# Side-chain preferences of a minibinder against dTMP kinase

The target is dTMP kinase from Gammaproteobacteria, the enzyme that phosphorylates dTMP to dTDP. The sequence used may represent only part of the protein.

Target sequence: MSSKYIVIEGLEGAGKTTARNLVVETLKSLGVTDMTFTREPGGTVLAEKLRSLVLDIKSVGDEVITDNAEVLLFYAARVQLVETVIKPALARGEWVIGDRHDLSTQAYQGGGRGIDRELLATLRHAVLGDFAPDLTLYLDVDPRIGLEQQHFRVIGDHFITDRFDIQHQAAQFFRQH

The starting minibinder, of 74 residues: MKYRVRIRRIVSPDPEPEDGEEVLDETAEYPISEVLAMIAALIRDLALPLGPSSRVTFEFESGSTIVVIIRLRQ

The site includes the target's strand from Leu135 to Asp140, helical residues such as Leu22, Thr26, Ile145 and Phe174, and neighbouring loops. All structures and effects described here come from computation, and none is measured experimentally. The starting design, which has no reliably predicted placement on the target, is the first running best.

## Thr65 to Leu

Mutating Thr65 to Leu leaves computed binding essentially unchanged. The mutation replaces a small polar side chain in the binder's fourth strand with a hydrophobic one, but neither version docks convincingly. The starting design remains the running best.

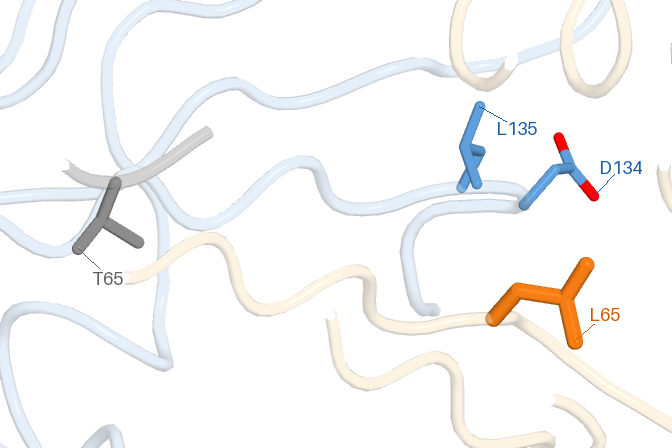
Thr65 to Leu near target Asp134 and Leu135, with the old binder laid onto the new pose, the old side chain gray, the new one orange and target residues blue. These views use one predicted model apiece and draw its polar contacts as dashes; the text counts only contacts that most of the models share.

## Glu16 to Asp and Pro31 to Arg

With Glu16 changed to Asp and Pro31 to Arg, the design is predicted to bind more tightly. Neither new loop residue touches the target consistently, so contacts do not explain the gain, and neither mutation can be credited alone. Both are carried forward in the new running best.

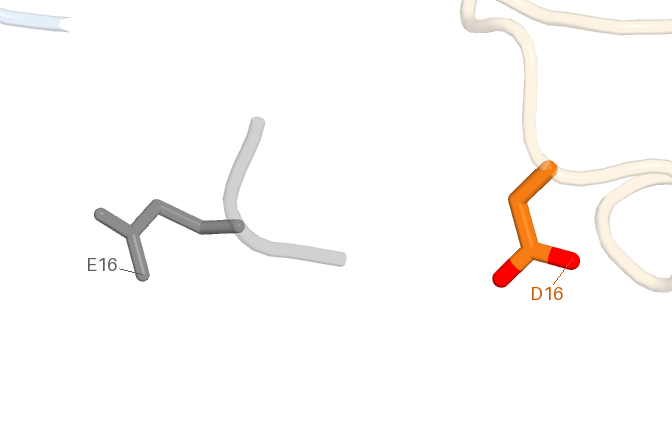
Glu16 to Asp, with the old binder laid onto the new pose and no target residue near enough to draw.

## Val67 to Ala

Shortening Val67 to Ala is expected to hurt. In the running best, this fourth-strand valine hydrogen-bonds backbone to backbone with target Tyr138 and also rests against it. The variant has no dependable placement and is dropped. Alanine can make the same backbone bond, so the loss probably reflects its smaller surface and weaker preference for strands.

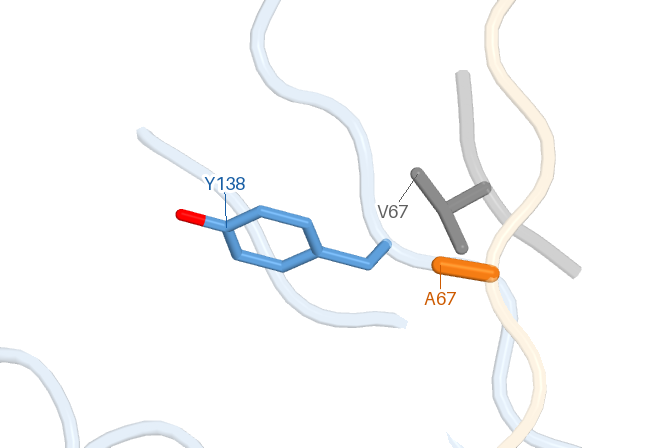
Val67 to Ala beside target Tyr138, with the variant laid onto the earlier pose.

## Leu46 to Phe and Phe58 to Tyr

The modelled interaction gets weaker when Leu46 becomes Phe and Phe58 becomes Tyr. Leu46, in the binder's helix, nestles among target Lys4, Ile6, Asp134 and Leu135, while Phe58, in the third strand, has no lasting target contact. The variant's position becomes uncertain. A rigid ring may fit poorly in the leucine's place, but this pair cannot assign blame, and both mutations are discarded.

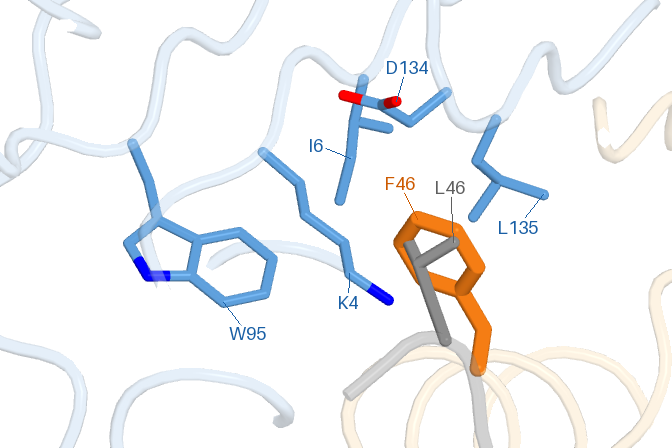
Leu46 to Phe among target Lys4, Ile6, Trp95, Asp134 and Leu135.

## Tyr30 to Glu

Replacing Tyr30 with Glu is computed to be unfavorable. This second-strand tyrosine does not regularly meet the target, yet the variant loses its defined placement. With no contact to account for this, one possibility is that the ring supports the binder's own fold. Tyr30 stays.

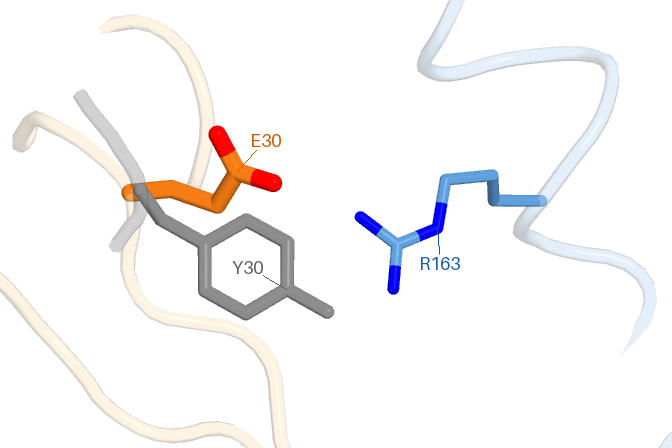
Tyr30 to Glu near target Arg163, with the variant laid onto the earlier pose.

## Ile43 to Asn

Computed binding goes down sharply on mutating Ile43 to Asn. The isoleucine extends from the binder's helix onto target Val23 and Thr26, and the variant finds no reliable fit. A polar amide is presumably costly to bury against this largely nonpolar patch, and asparagine also favors helices less. Ile43 is retained.

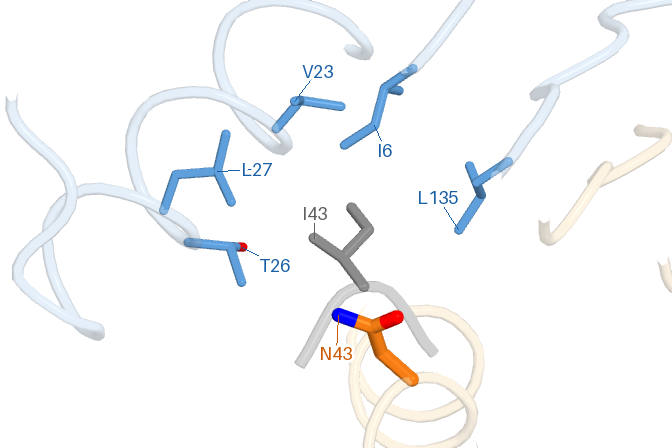
Ile43 to Asn near target Ile6, Val23, Thr26, Leu27 and Leu135, with the variant laid onto the earlier pose.

## Phe58 to Tyr

Made alone, Phe58 to Tyr is predicted to weaken binding. Phe58 has no persistent target contact, but with tyrosine the complex becomes uncertain, perhaps because the hydroxyl disturbs the binder's internal packing. This mutation could therefore account for the earlier paired loss, leaving the effect of Phe46 unresolved. The running best keeps Phe58.

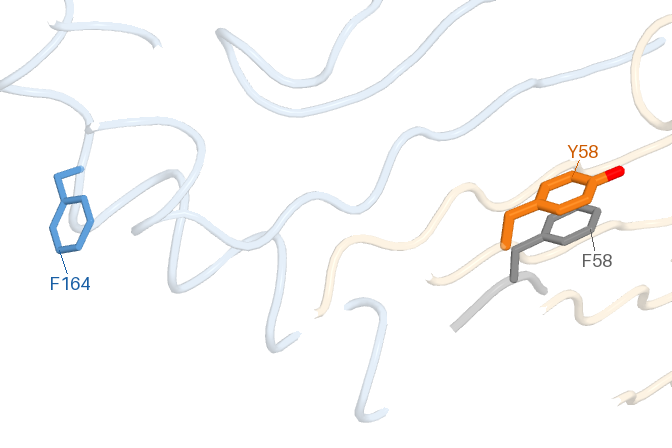
Phe58 to Tyr near target Phe164.

## Ile66 to Thr

The mutation of Ile66 to Thr is expected to hurt. Ile66 projects from the fourth strand against target Leu139, whereas the variant cannot be placed with confidence. Threonine keeps the branching that suits a strand, so its smaller size and polar hydroxyl are the likelier problems. It is not adopted.

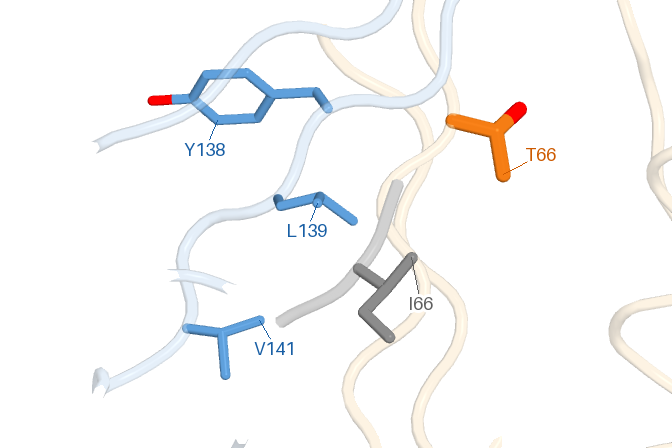
Ile66 to Thr near target Tyr138, Leu139 and Val141, with the variant laid onto the earlier pose.

## Leu42 to Gln

Exchanging Leu42 for Gln weakens the modelled interaction. This helix leucine only grazes target Leu135, yet the variant has no settled docking. So light a contact explains little, and the leucine may also help hold the binder's helix against its sheet. Leu42 remains.

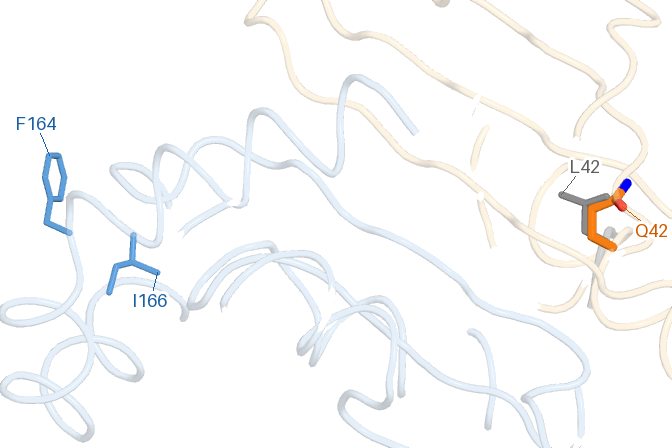
Leu42 to Gln near target Phe164 and Ile166.

## Ile69 to Val

Trimming Ile69 to Val is computed to be unfavorable. This fourth-strand residue pairs with target Thr136 through backbone hydrogen bonding, which valine could equally provide. The variant nevertheless loses its clear placement, for reasons the contacts do not reveal, and is set aside.

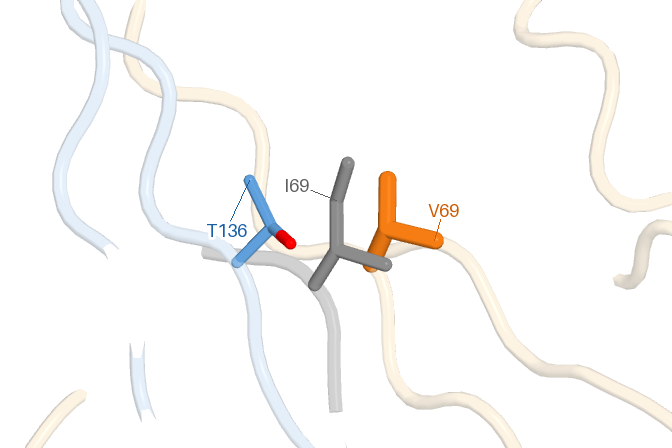
Ile69 to Val beside target Thr136.

## Glu26 to Asp and Ala40 to Ile

A variant combining Glu26 to Asp with Ala40 to Ile is predicted to bind more weakly. Binder Glu26, in the second strand, has no stable target contact, while Ala40, in the helix, brushes target Leu22 and Thr26. No trustworthy complex emerges. Isoleucine may crowd the facing helix, or aspartate may destabilize the strand. Neither is kept.

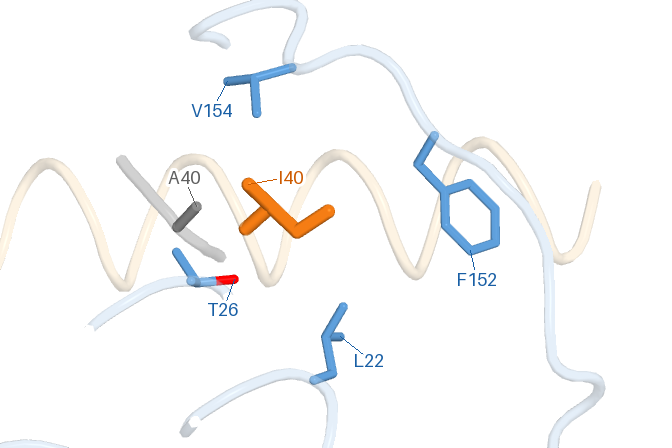
Ala40 to Ile near target Leu22, Thr26, Phe152 and Val154.

## Ile39 to Trp and Val56 to Ile

Computed binding goes down with Ile39 changed to Trp and Val56 to Ile. Ile39 lies in the helix against target Leu22 and Leu137, while third-strand Val56 has no consistent partner on the target. The variant's placement is unresolved. Tryptophan may be too bulky here, although the mutations are not separated. The running best is unchanged.

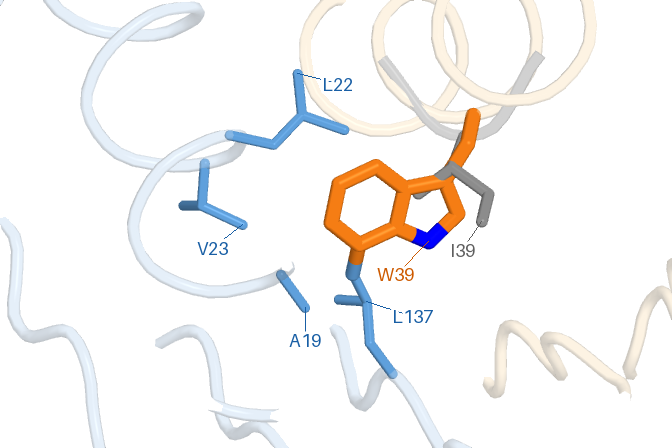
Ile39 to Trp among target Ala19, Leu22, Val23 and Leu137.

## Ser62 to Asp

With Ser62 mutated to Asp, the modelled interaction gets much stronger. The loop serine only skims target Ile145, and the aspartate lies near target Asp142, a like charge that would ordinarily repel it. The binder also shifts. Its Tyr3 now leans on target Ile145 and hydrogen-bonds to that residue's backbone, and its Ile7 meets target Phe173, while a salt bridge from binder Arg73 to target Asp134 is lost. The benefit seems to come from this repositioning, possibly through a change in the loop's shape. This variant becomes the running best.

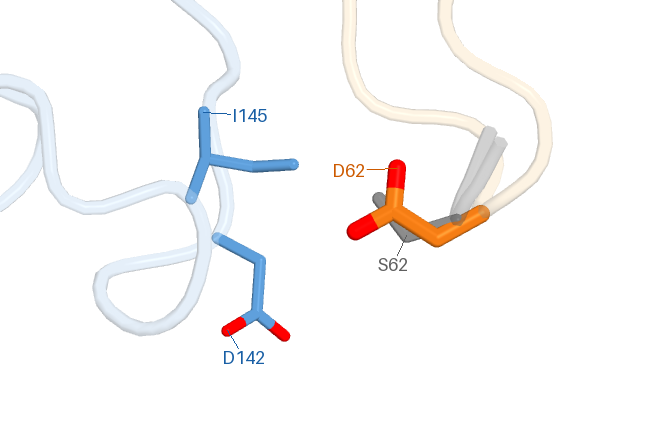
Ser62 to Asp near target Asp142 and Ile145, with the old binder laid onto the new pose.

## Ile70 to Tyr

Changing Ile70 to Tyr is expected neither to help nor to hurt appreciably. Either side chain reaches from the fourth strand to target Leu135, although binder Arg71 no longer rests on target Pro133 in the variant. The position appears to have room for a ring, but the running best retains Ile70.

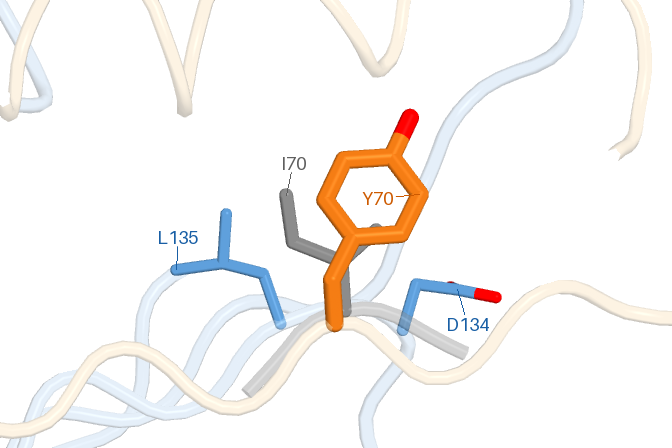
Ile70 to Tyr beside target Asp134 and Leu135.

## Ala37 to Ser

The mutation of Ala37 to Ser is computed to be about neutral. Both residues sit in the helix against target Phe159 and Ile166, suggesting that a small side chain suffices even with a hydroxyl. Ala37 stays.

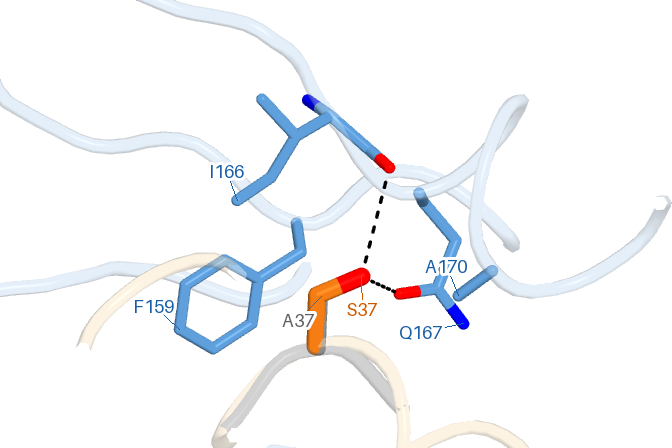
Ala37 to Ser among target Phe159, Ile166, Gln167 and Ala170.

## Leu36 to Lys

With Leu36 replaced by Lys, the design is predicted to bind about as tightly as before. The helix leucine touches target Thr18, Leu22, Leu147, Gln150, Phe152 and Phe159, of which lysine keeps only Leu22. The binder moves, bringing its Ala40 against target Thr26. Binder Tyr3 loses its hydrogen bond to target Ile145, and binder Ile7 and Leu24 leave target Phe173. The contacts do not explain why these losses cost so little. Leu36 is retained.

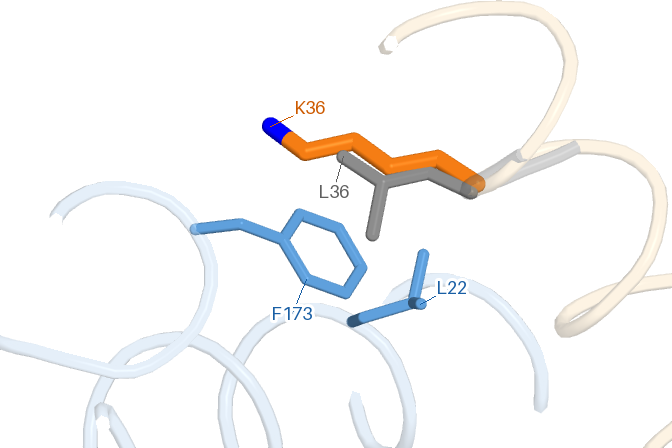
Leu36 to Lys near target Leu22 and Phe173, with the old binder laid onto the new pose.

## Ala41 to Ile and Asp62 to Leu

Mutating Ala41 to Ile together with Asp62 to Leu is expected to hurt badly. Ala41, in the helix, sits against target Ala170, and Asp62 is the loop residue near target Asp142. Although that like-charge pairing is removed, the variant has no credible placement. Isoleucine may force the helices apart, leucine may undo the loop's favorable arrangement, or both. The pair is discarded.

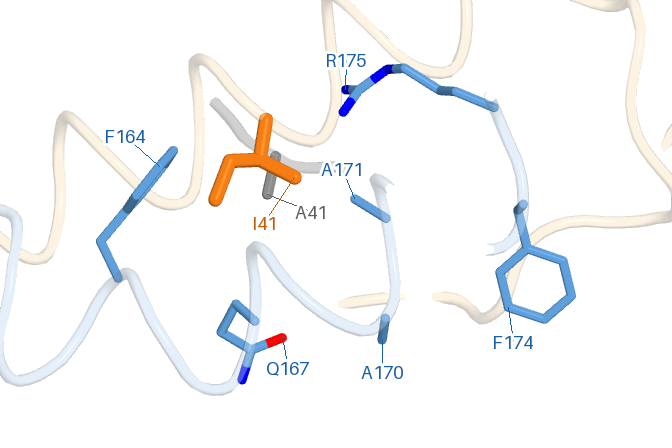
Ala41 to Ile near target Phe164, Gln167, Ala170, Ala171, Phe174 and Arg175.

## The resulting design

The best design overall carries Glu16 to Asp, Pro31 to Arg and Ser62 to Asp. It is predicted to bind far more tightly than the start, with a confidently modelled interface.

Final sequence: MKYRVRIRRIVSPDPDPEDGEEVLDETAEYRISEVLAMIAALIRDLALPLGPSSRVTFEFEDGSTIVVIIRLRQ

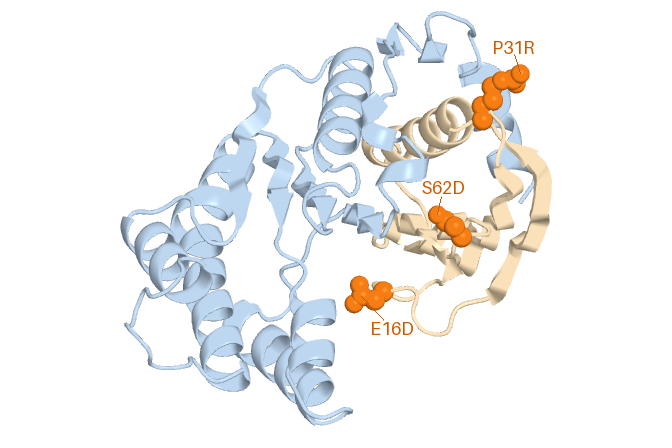
The whole final complex, with the target pale blue, the binder pale orange and side chains that differ from the start as orange spheres.

## What the target wants from a binder

The predictions favor a binder that pairs a strand with the target's sheet and lays a largely hydrophobic helix beside it. Binder Thr65, Val67, Ile69 and Arg71 make backbone hydrogen bonds with target Asp140, Tyr138, Thr136 and Asp134, respectively. Branched hydrophobic side chains are preferred at binder positions 66, 67 and 69, where smaller replacements are unfavorable, while position 70 accepts isoleucine or tyrosine.

In the helix, the predictions favor nonpolar residues at position 43, facing target Leu22, Val23 and Thr26, and at position 42, which meets target Phe174 in the final design. Position 37 accepts alanine or serine, and position 36 tolerates lysine despite its leucine's broad contacts. Larger side chains at 39, 40, 41 and 46 call for caution, though each appears only in a paired mutation. Outside the helix and paired strand, Asp62 is favored over serine despite the nearby negative charge, and Asp16 and Arg31 are supported as a pair. The clearest changes to avoid are polar residues at 42, 43 and 66, above all asparagine at 43, along with glutamate at 30 and tyrosine at 58, which lower computed binding even though the original residues make no steady target contact.